Side-chain swaps in a minibinder against DNA polymerase III subunit chi

The target was DNA polymerase III subunit chi from Pseudomonadota: MEGAATPVIFLRGEGKAVAFLAQVVQRLVDGGQRAWVFMRQPEHRAKLDDLLWQRGGFLAHDLEERADPNWSPVVISGHTRTPQGWHLVVADRTLNALEEGVGQANGVIDFVMAEWGQEGLESSRARYRYYRGQQASVVYLDEDESRRWIAGEDRPSRQQVTEGQPESE

The starting binder was: MLRRAFRAFFKKFNGEEAPRFFRSQIERLKDTLKRAKDPEQRKAMEANLKEVRRYWREFLRAQ

Predicted complex (target, then binder):
């Protein structure tokens, strides 16, 4: 049996993308994950860096040029080459494909944001096709599902409990 | 309390590297606070600074 496909989640948010992104990063870190955040433009990376300091609650983070990937739980980067064991967060509305595939990332968080307009929607469709070509497992969440995911309220269910346990007595 | 993921992530730090990392985060936050002019922004960042210092103390106690 082949290894599991890399999960890719498209979140849907409204309002300012940077503010929504900060919530996503917080959710990943709260869940014990490390976040490699891609933003093509340096000014966008600097804005996220400052915004994360302005939030309540401590969230350690660094721009890539100052980061130590061994210690920083969040790195804000201008490339998509994601270290093994991290989640890639694609926070750029113009990207059509990743530089080196989905790679060794634990998962990919991507976005469909109203503020990104038609160009952003077209790019998100291009990334969708790209992820499917990489045989990733892609899921789209609507606004309500995305809000629940950010809040950590996505636990119904017995699916996680039923994998293999009853048969392995 | 110190967030579980934060403790798990940093438990590999030895005593010398952990202080260096936390100091760098504290200095970055202090530098950003010097540039902040909005009262609400300053208040949030001052609270954040207090919280990162608390995390640091708790991290040291857990060593």
């Amino acid at each position: 049996m082949e290894g599991a496909a890399t999960p890719v989640i498209f979140l849907r948010g409204e309002g300012k993308a940077v503010a929504f992104l900060a919530q996503v990063v917080q959710r990943l870190v709260d869940g014990g994950q490390r976040a490699w955040v891609f933003m093509r433009q340096p000014e966008h990376r600097a804005k996220l860096d400052d915004l994360l300091w302005q939030r309540g609650g401590f969230l350690a983070h660094d721009l890539e040029e100052r980061a130590d990937p061994n210690w920083s739980p969040v790195v804000i980067s201008g490339h998509t080459r994601t270290p093994q064991g991290w989640h890639l967060v694609v926070a750029d509305r113009t990207l059509n494909a990743l530089e080196e595939g989905v790679g060794q990332a634990n998962g990919v968080i991507d976005f469909v944001m109203a503020e990104w307009g038609q160009e952003g929607l077209e790019s998100s469709r291009a990334r969708y096709r790209y992820y499917r070509g990489q045989q990733a497992s892609v899921v789209y969440l609507d606004e309500d599902e995305s809000r629940r995911w950010i809040a950590g309220e996505d636990r119904p269910s017995r699916q996680q409990v039923t994998e293999g346990q009853p048969e392995s007595e | 309390m110190l967030r579980r993921a934060f403790r798990a992530f940093f438990k590999k730090f030895n005593g010398e590297e952990a202080p260096r990392f936390f100091r760098s985060q504290i200095e970055r936050l202090k530098d950003t606070l010097k540039r902040a002019k909005d009262p609400e922004q300053r208040k949030a960042m001052e609270a954040n600074l207090k919280e990162v210092r608390r995390y640091w103390r708790e991290f040291l106690r857990a060593q």

All structures and outcomes described here were predicted by computation rather than measured.

1. With N48S, the binder's predicted hold on the target tightened. The starting design had no reliable placement, whereas Ser48, in the binder's third helix, lay against target Gly57 and hydrogen-bonded to its backbone. A short hydroxyl side chain plausibly suited such a close approach to a loop. This variant became the parent sequence.

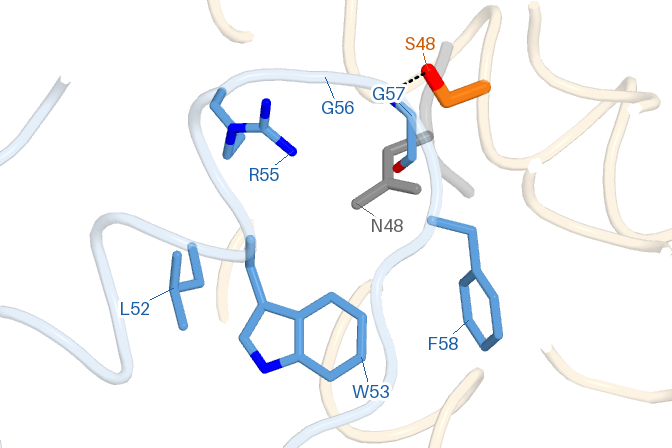
N48S near target Trp53, Gly56, Gly57 and Phe58, with the old side chain gray, the new one orange and target residues blue. In every panel, a dashed line is a polar contact in that particular model; the text counts only contacts that most of the models share.

2. For the A18V+L29F+M45H variant, expected binding was far weaker than that of the parent sequence, and the swaps were dropped. In the binder's second helix, Ala18 had touched target Trp71 and Leu29 target Trp53, while third-helix Met45 had met target Gln54. The variant could not be placed reliably. Crowding by a larger side chain was possible, but no single swap could be blamed.

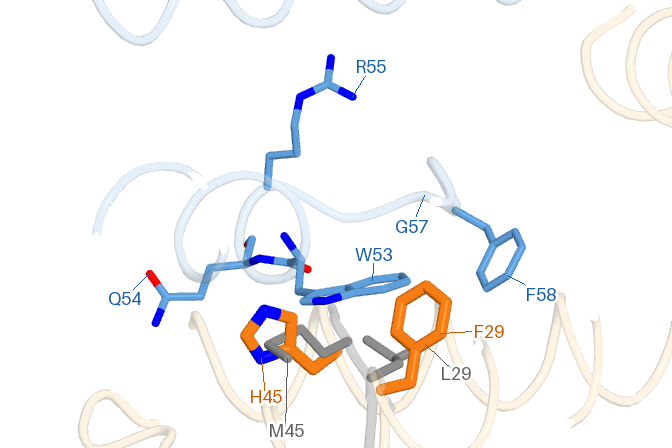
M45H and L29F, laid onto the earlier pose, near target Trp53, Gln54 and Phe58.

3. With F6H+S24H+V52A in place, the binder was predicted to outperform the parent sequence, and all three swaps were kept. His24, in its second helix, hydrogen-bonded to target Asp62, perhaps reaching where serine could not. Binder loop position 6 had no lasting contact before or after, and third-helix Ala52 retained valine's contact with target Phe58. Elsewhere, binder Arg28 gained a hydrogen bond to the backbone of target His61. The individual contributions were not separated.

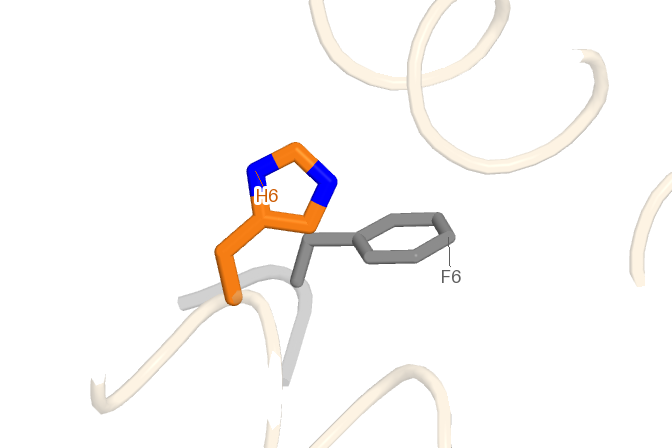
F6H, with no target residue near enough to be drawn.

4. Per the model, R28L probably impaired recognition of the target, and it was discarded. Arg28, in the binder's second helix, had formed salt bridges with target Asp49 and Asp62, touched Trp53 and bonded to the His61 backbone. Leucine only rested against target Arg66, and binder Gln25 also lost its bond to target Asp62. The missing polar contacts apparently outweighed any relief from separating two positive charges.

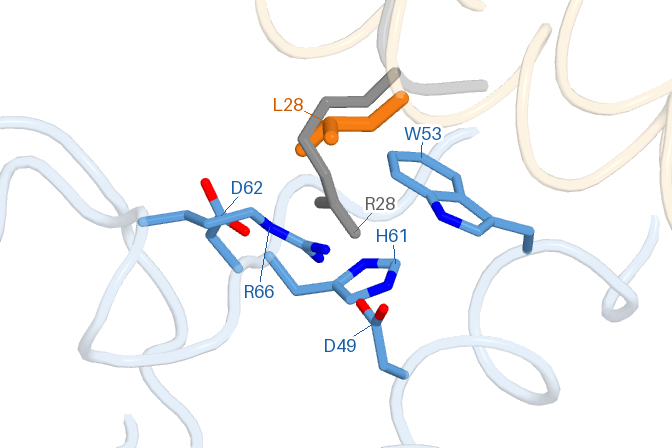
R28L among target Asp49, Trp53, His61, Asp62 and Arg66.

5. With F9L+F13M+A18I, the modelled hold was essentially unchanged, and the parent sequence stayed. Leu9, in the binder's first helix, gained contact with target Trp71, and binder loop residue Met13 met that ring as phenylalanine had. Binder Ile18 lost alanine's glancing contact with it. This rearrangement of nonpolar groups brought no evident net benefit.

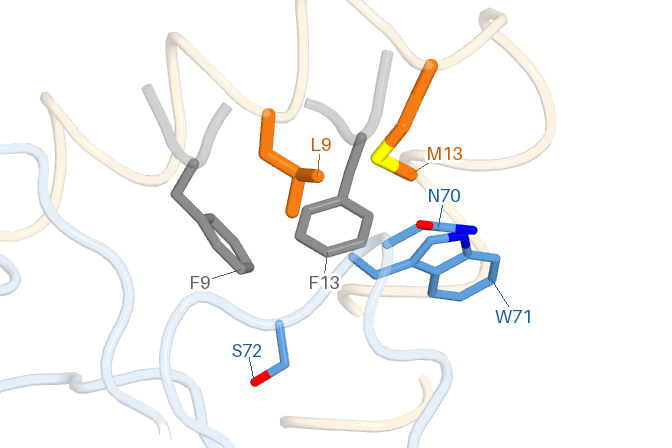
F9L and F13M near target Asn70, Trp71 and Ser72, with the old binder laid onto the new pose.

6. For the A5R+F13M+A44G variant, binding was expected to be stronger than the parent's, and the swaps were carried forward. Binder loop residue Arg5 added a salt bridge to target Asp30, which alanine had merely touched. Binder Met13 preserved the contact with target Trp71, while third-helix Gly44 only grazed target Gln54, where alanine had rested. The charge pair was a plausible but unisolated cause.

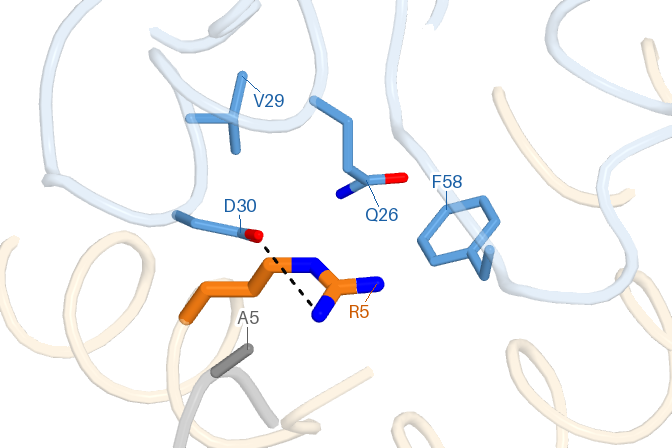
A5R near target Gln26, Val29, Asp30 and Phe58.

7. With L29W in place, the binder fell far short of the parent sequence in the prediction, so leucine stayed. Binder Leu29 had sat against target Trp53, and with tryptophan no dependable binding arrangement emerged. The site probably lacked room for an aromatic ring, consistent with the earlier variant containing L29F.

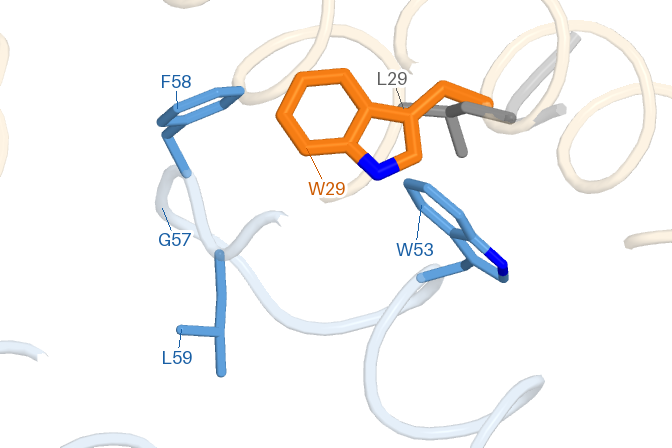
L29W near target Trp53, Gly57, Phe58 and Leu59.

8. Per the model, A52P probably left recognition intact, but it was not adopted. Proline touched target Phe58 as alanine had, although neighbouring binder Glu51 lost its contact with target Gly57 and its bond to the Phe58 backbone. Proline often distorts helices, yet the third helix seemed to tolerate it here.

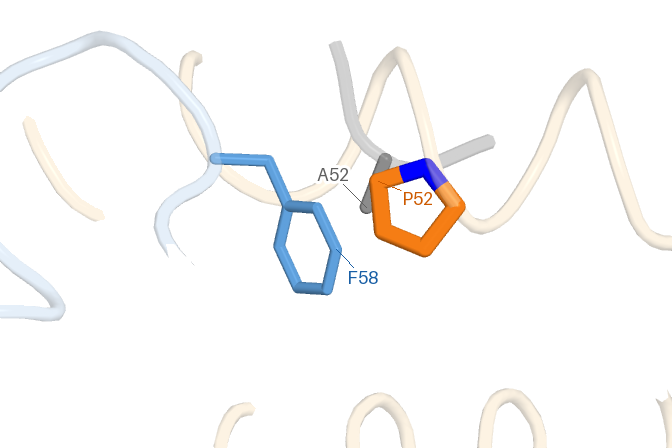
A52P beside target Phe58.

9. With L29V, the computed hold loosened, and the swap was rejected. Valine still touched target Trp53, but binder Thr32 lost its hydrogen bond to that residue. Valine is shorter than leucine and branches nearer the backbone, so it may have fitted this helical site less well.

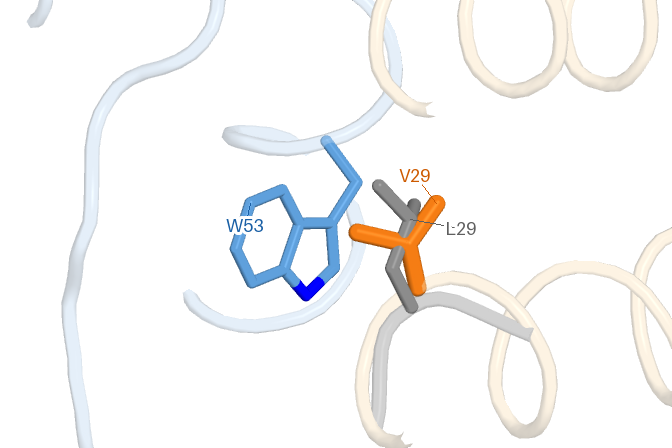
L29V beside target Trp53.

10. For the L2A+F9L+A18L variant, expected binding was on par with that of the parent sequence, which was retained. Binder positions 2, in a loop, and 18 made no persistent contact in either form. Binder Leu9 kept target Trp71 and Pro73 but gave up Arg34. Changes elsewhere may have cancelled out: binder His6 gained contact with target Ala60, while binder Thr32 lost its bond to target Trp53.

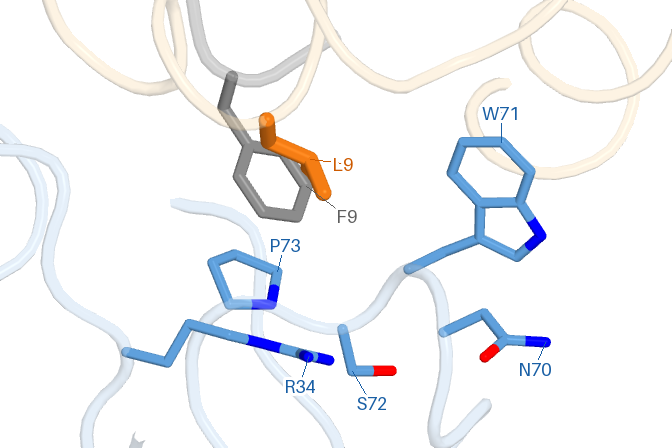
F9L near target Arg34, Trp71 and Pro73.

11. With Q25R in place, the binder was predicted to underperform the parent sequence by a wide margin, and glutamine stayed. From the binder's second helix, Gln25 had nestled against target Trp53, Phe58 and Ala60 while hydrogen-bonding to Asp62 and the His61 backbone. Arginine left no trustworthy placement despite the nearby acid. It was probably too long, and its side chain could not accept hydrogen bonds as an amide does.

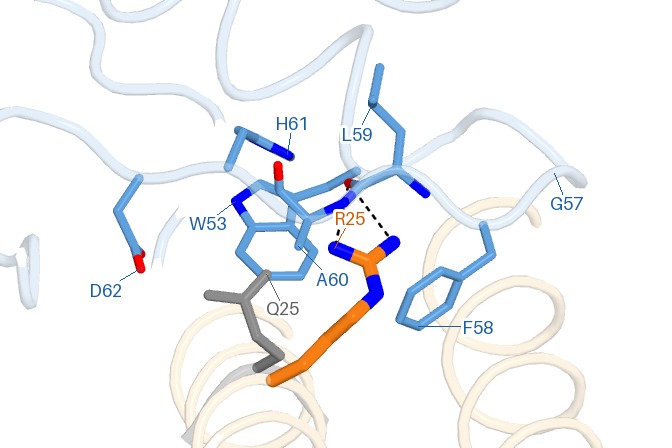
Q25R among target Trp53, Phe58, Ala60, His61 and Asp62.

12. Per the model, R28N+Q41E+M51's replacement of glutamate, written E51M, probably enhanced recognition, and all three swaps entered the parent sequence. Binder Asn28 exchanged arginine's salt bridges for a hydrogen bond to target Asp62 and contact with Arg66, whose backbone now bonded to binder His24. In the binder's third helix, Glu41 still met target Gln54, and Met51 still met target Gly57 and Phe58, though without glutamate's backbone bond. Removing a like charge beside target Arg66 while remaining polar may have helped, but R28N was not tested alone.

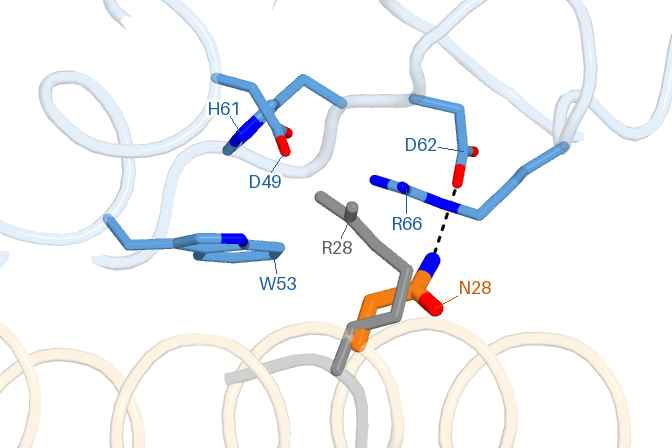
R28N among target Asp49, Asp62 and Arg66.

13. With R5E, the predicted hold was about the same, and arginine was retained. Binder Arg5 had by then only brushed target Val29 and Asp30, and glutamate lay against Asp30 despite their like charges. Tolerance of this reversal suggested that the earlier salt bridge mattered little in this parent sequence.

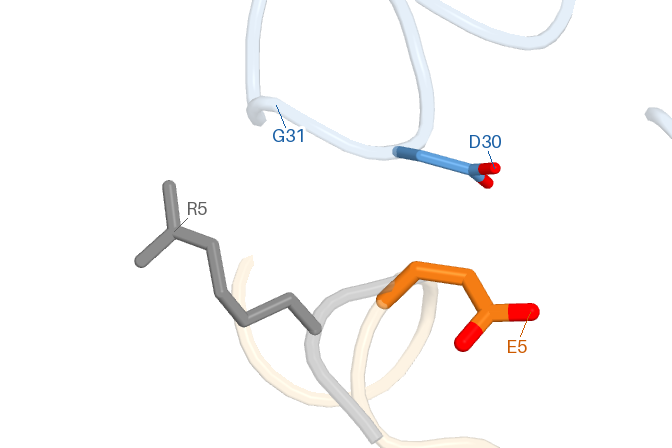
R5E near target Asp30 and Gly31.

14. For the F9L variant, expected binding was stronger than the parent's, and the swap was kept. Binder Leu9 again held target Trp71 and Pro73 and released Arg34. Binder Arg5 gained a bond to the backbone of target Gly57, and binder His6 reached target Pro73. The smaller side chain may have let this segment settle better. Its earlier neutral appearances suggested that the benefit depended on the surrounding sequence.

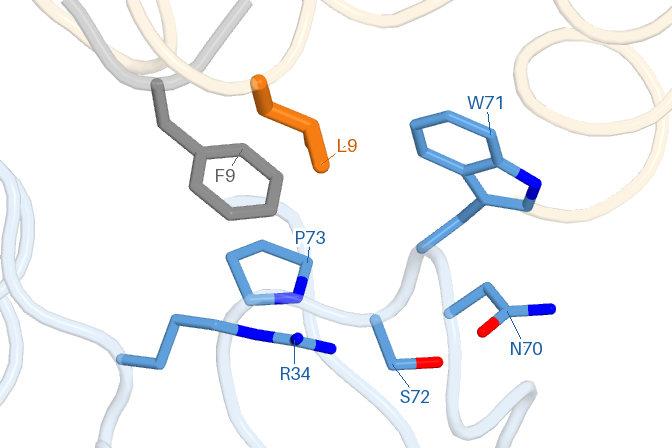
F9L beside target Arg34, Trp71 and Pro73.

15. With N28R+A36Q+M51A in place, the modelled binder underperformed the parent sequence, and the swaps were dropped. Binder Arg28 regained salt bridges to target Asp49 and Asp62 but returned a positive charge beside Arg66, with which binder His24 lost contact. Binder loop residue Gln36 newly grazed target Gln54, and binder Ala51 no longer reached target Phe58. Either repulsion or reduced packing could have been responsible.

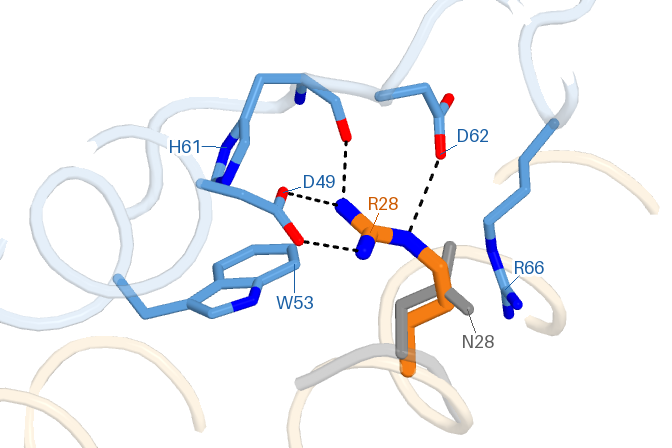
N28R among target Asp49, Asp62 and Arg66.

16. Per the model, N28R+Y55L+L60K probably impaired recognition severely, and the parent sequence stood. Binder Arg28 again bridged the target's acids close to Arg66. In the binder's third helix, Leu55 kept tyrosine's contact with target Phe58, and position 60 remained without a stable partner. Binder Arg5 lost its contacts with target Gln26, Gly57 and Leu59. Losing an aromatic ring may have contributed, but the contacts did not clearly explain so large a decline.

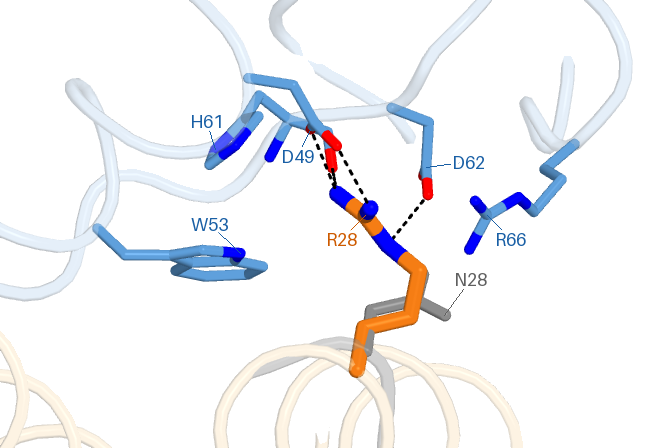
N28R near target Asp49, Trp53, His61, Asp62 and Arg66.

17. With L9I+L29N+M51S, the computed hold was roughly unchanged, and the swaps were not adopted. Binder Ile9 kept target Trp71 and Pro73, while binder Ser51 kept target Gly57 and Phe58 and added a bond to the latter's backbone. Binder Asn29 met target Trp53 as leucine had. Asparagine resembles leucine in outline, so shape may have mattered more than hydrophobicity there, although the companion swaps could have masked a cost.

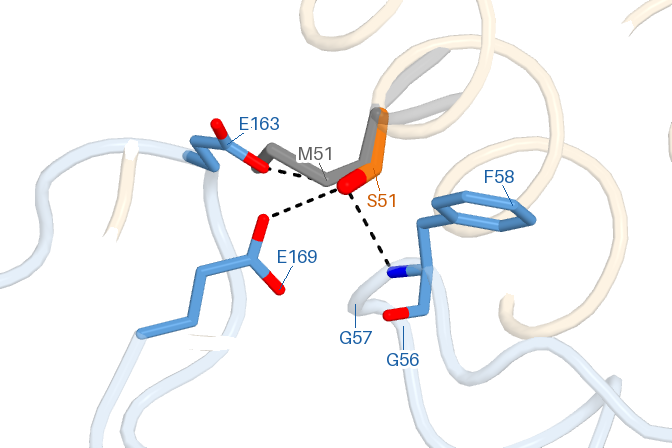
M51S near target Gly56, Gly57 and Phe58, with the old binder laid onto the new pose.

The best design was variant 14, with a confidently modelled interface and far better predicted binding than the start: MLRRRHRALFKKMNGEEAPRFFRHQIENLKDTLKRAKDPEERKGMEASLKMARRYWREFLRAQ

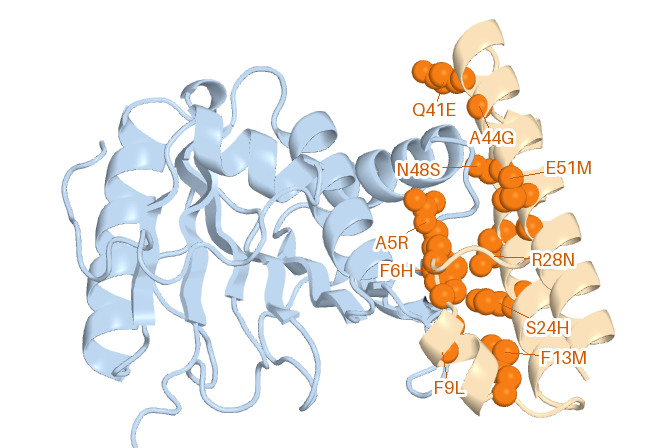
The final complex, with the target pale blue, the binder pale orange and side chains that differ from the start as orange spheres.

The predictions favored a binder that covered target Trp53, Phe58 and Trp71 and hydrogen-bonded to the adjoining loops. In the binder's second helix, this meant glutamine at 25, a leucine-shaped side chain at 29, and polar partners for target Asp62 and Arg66, namely His24 and Asn28, each introduced alongside other swaps. In its third helix, they favored a small serine at 48 against the target backbone, with Met51, Ala52 and Tyr55 around target Phe58. Aliphatic side chains at binder positions 9 and 13 suited target Trp71, while the charge at binder position 5 appeared to matter little. The predictions disfavored arginine at 25, tryptophan or valine at 29 and leucine at 28. Less certainly, since these were seen only in combinations, they also disfavored phenylalanine at 29 and a return to arginine at 28.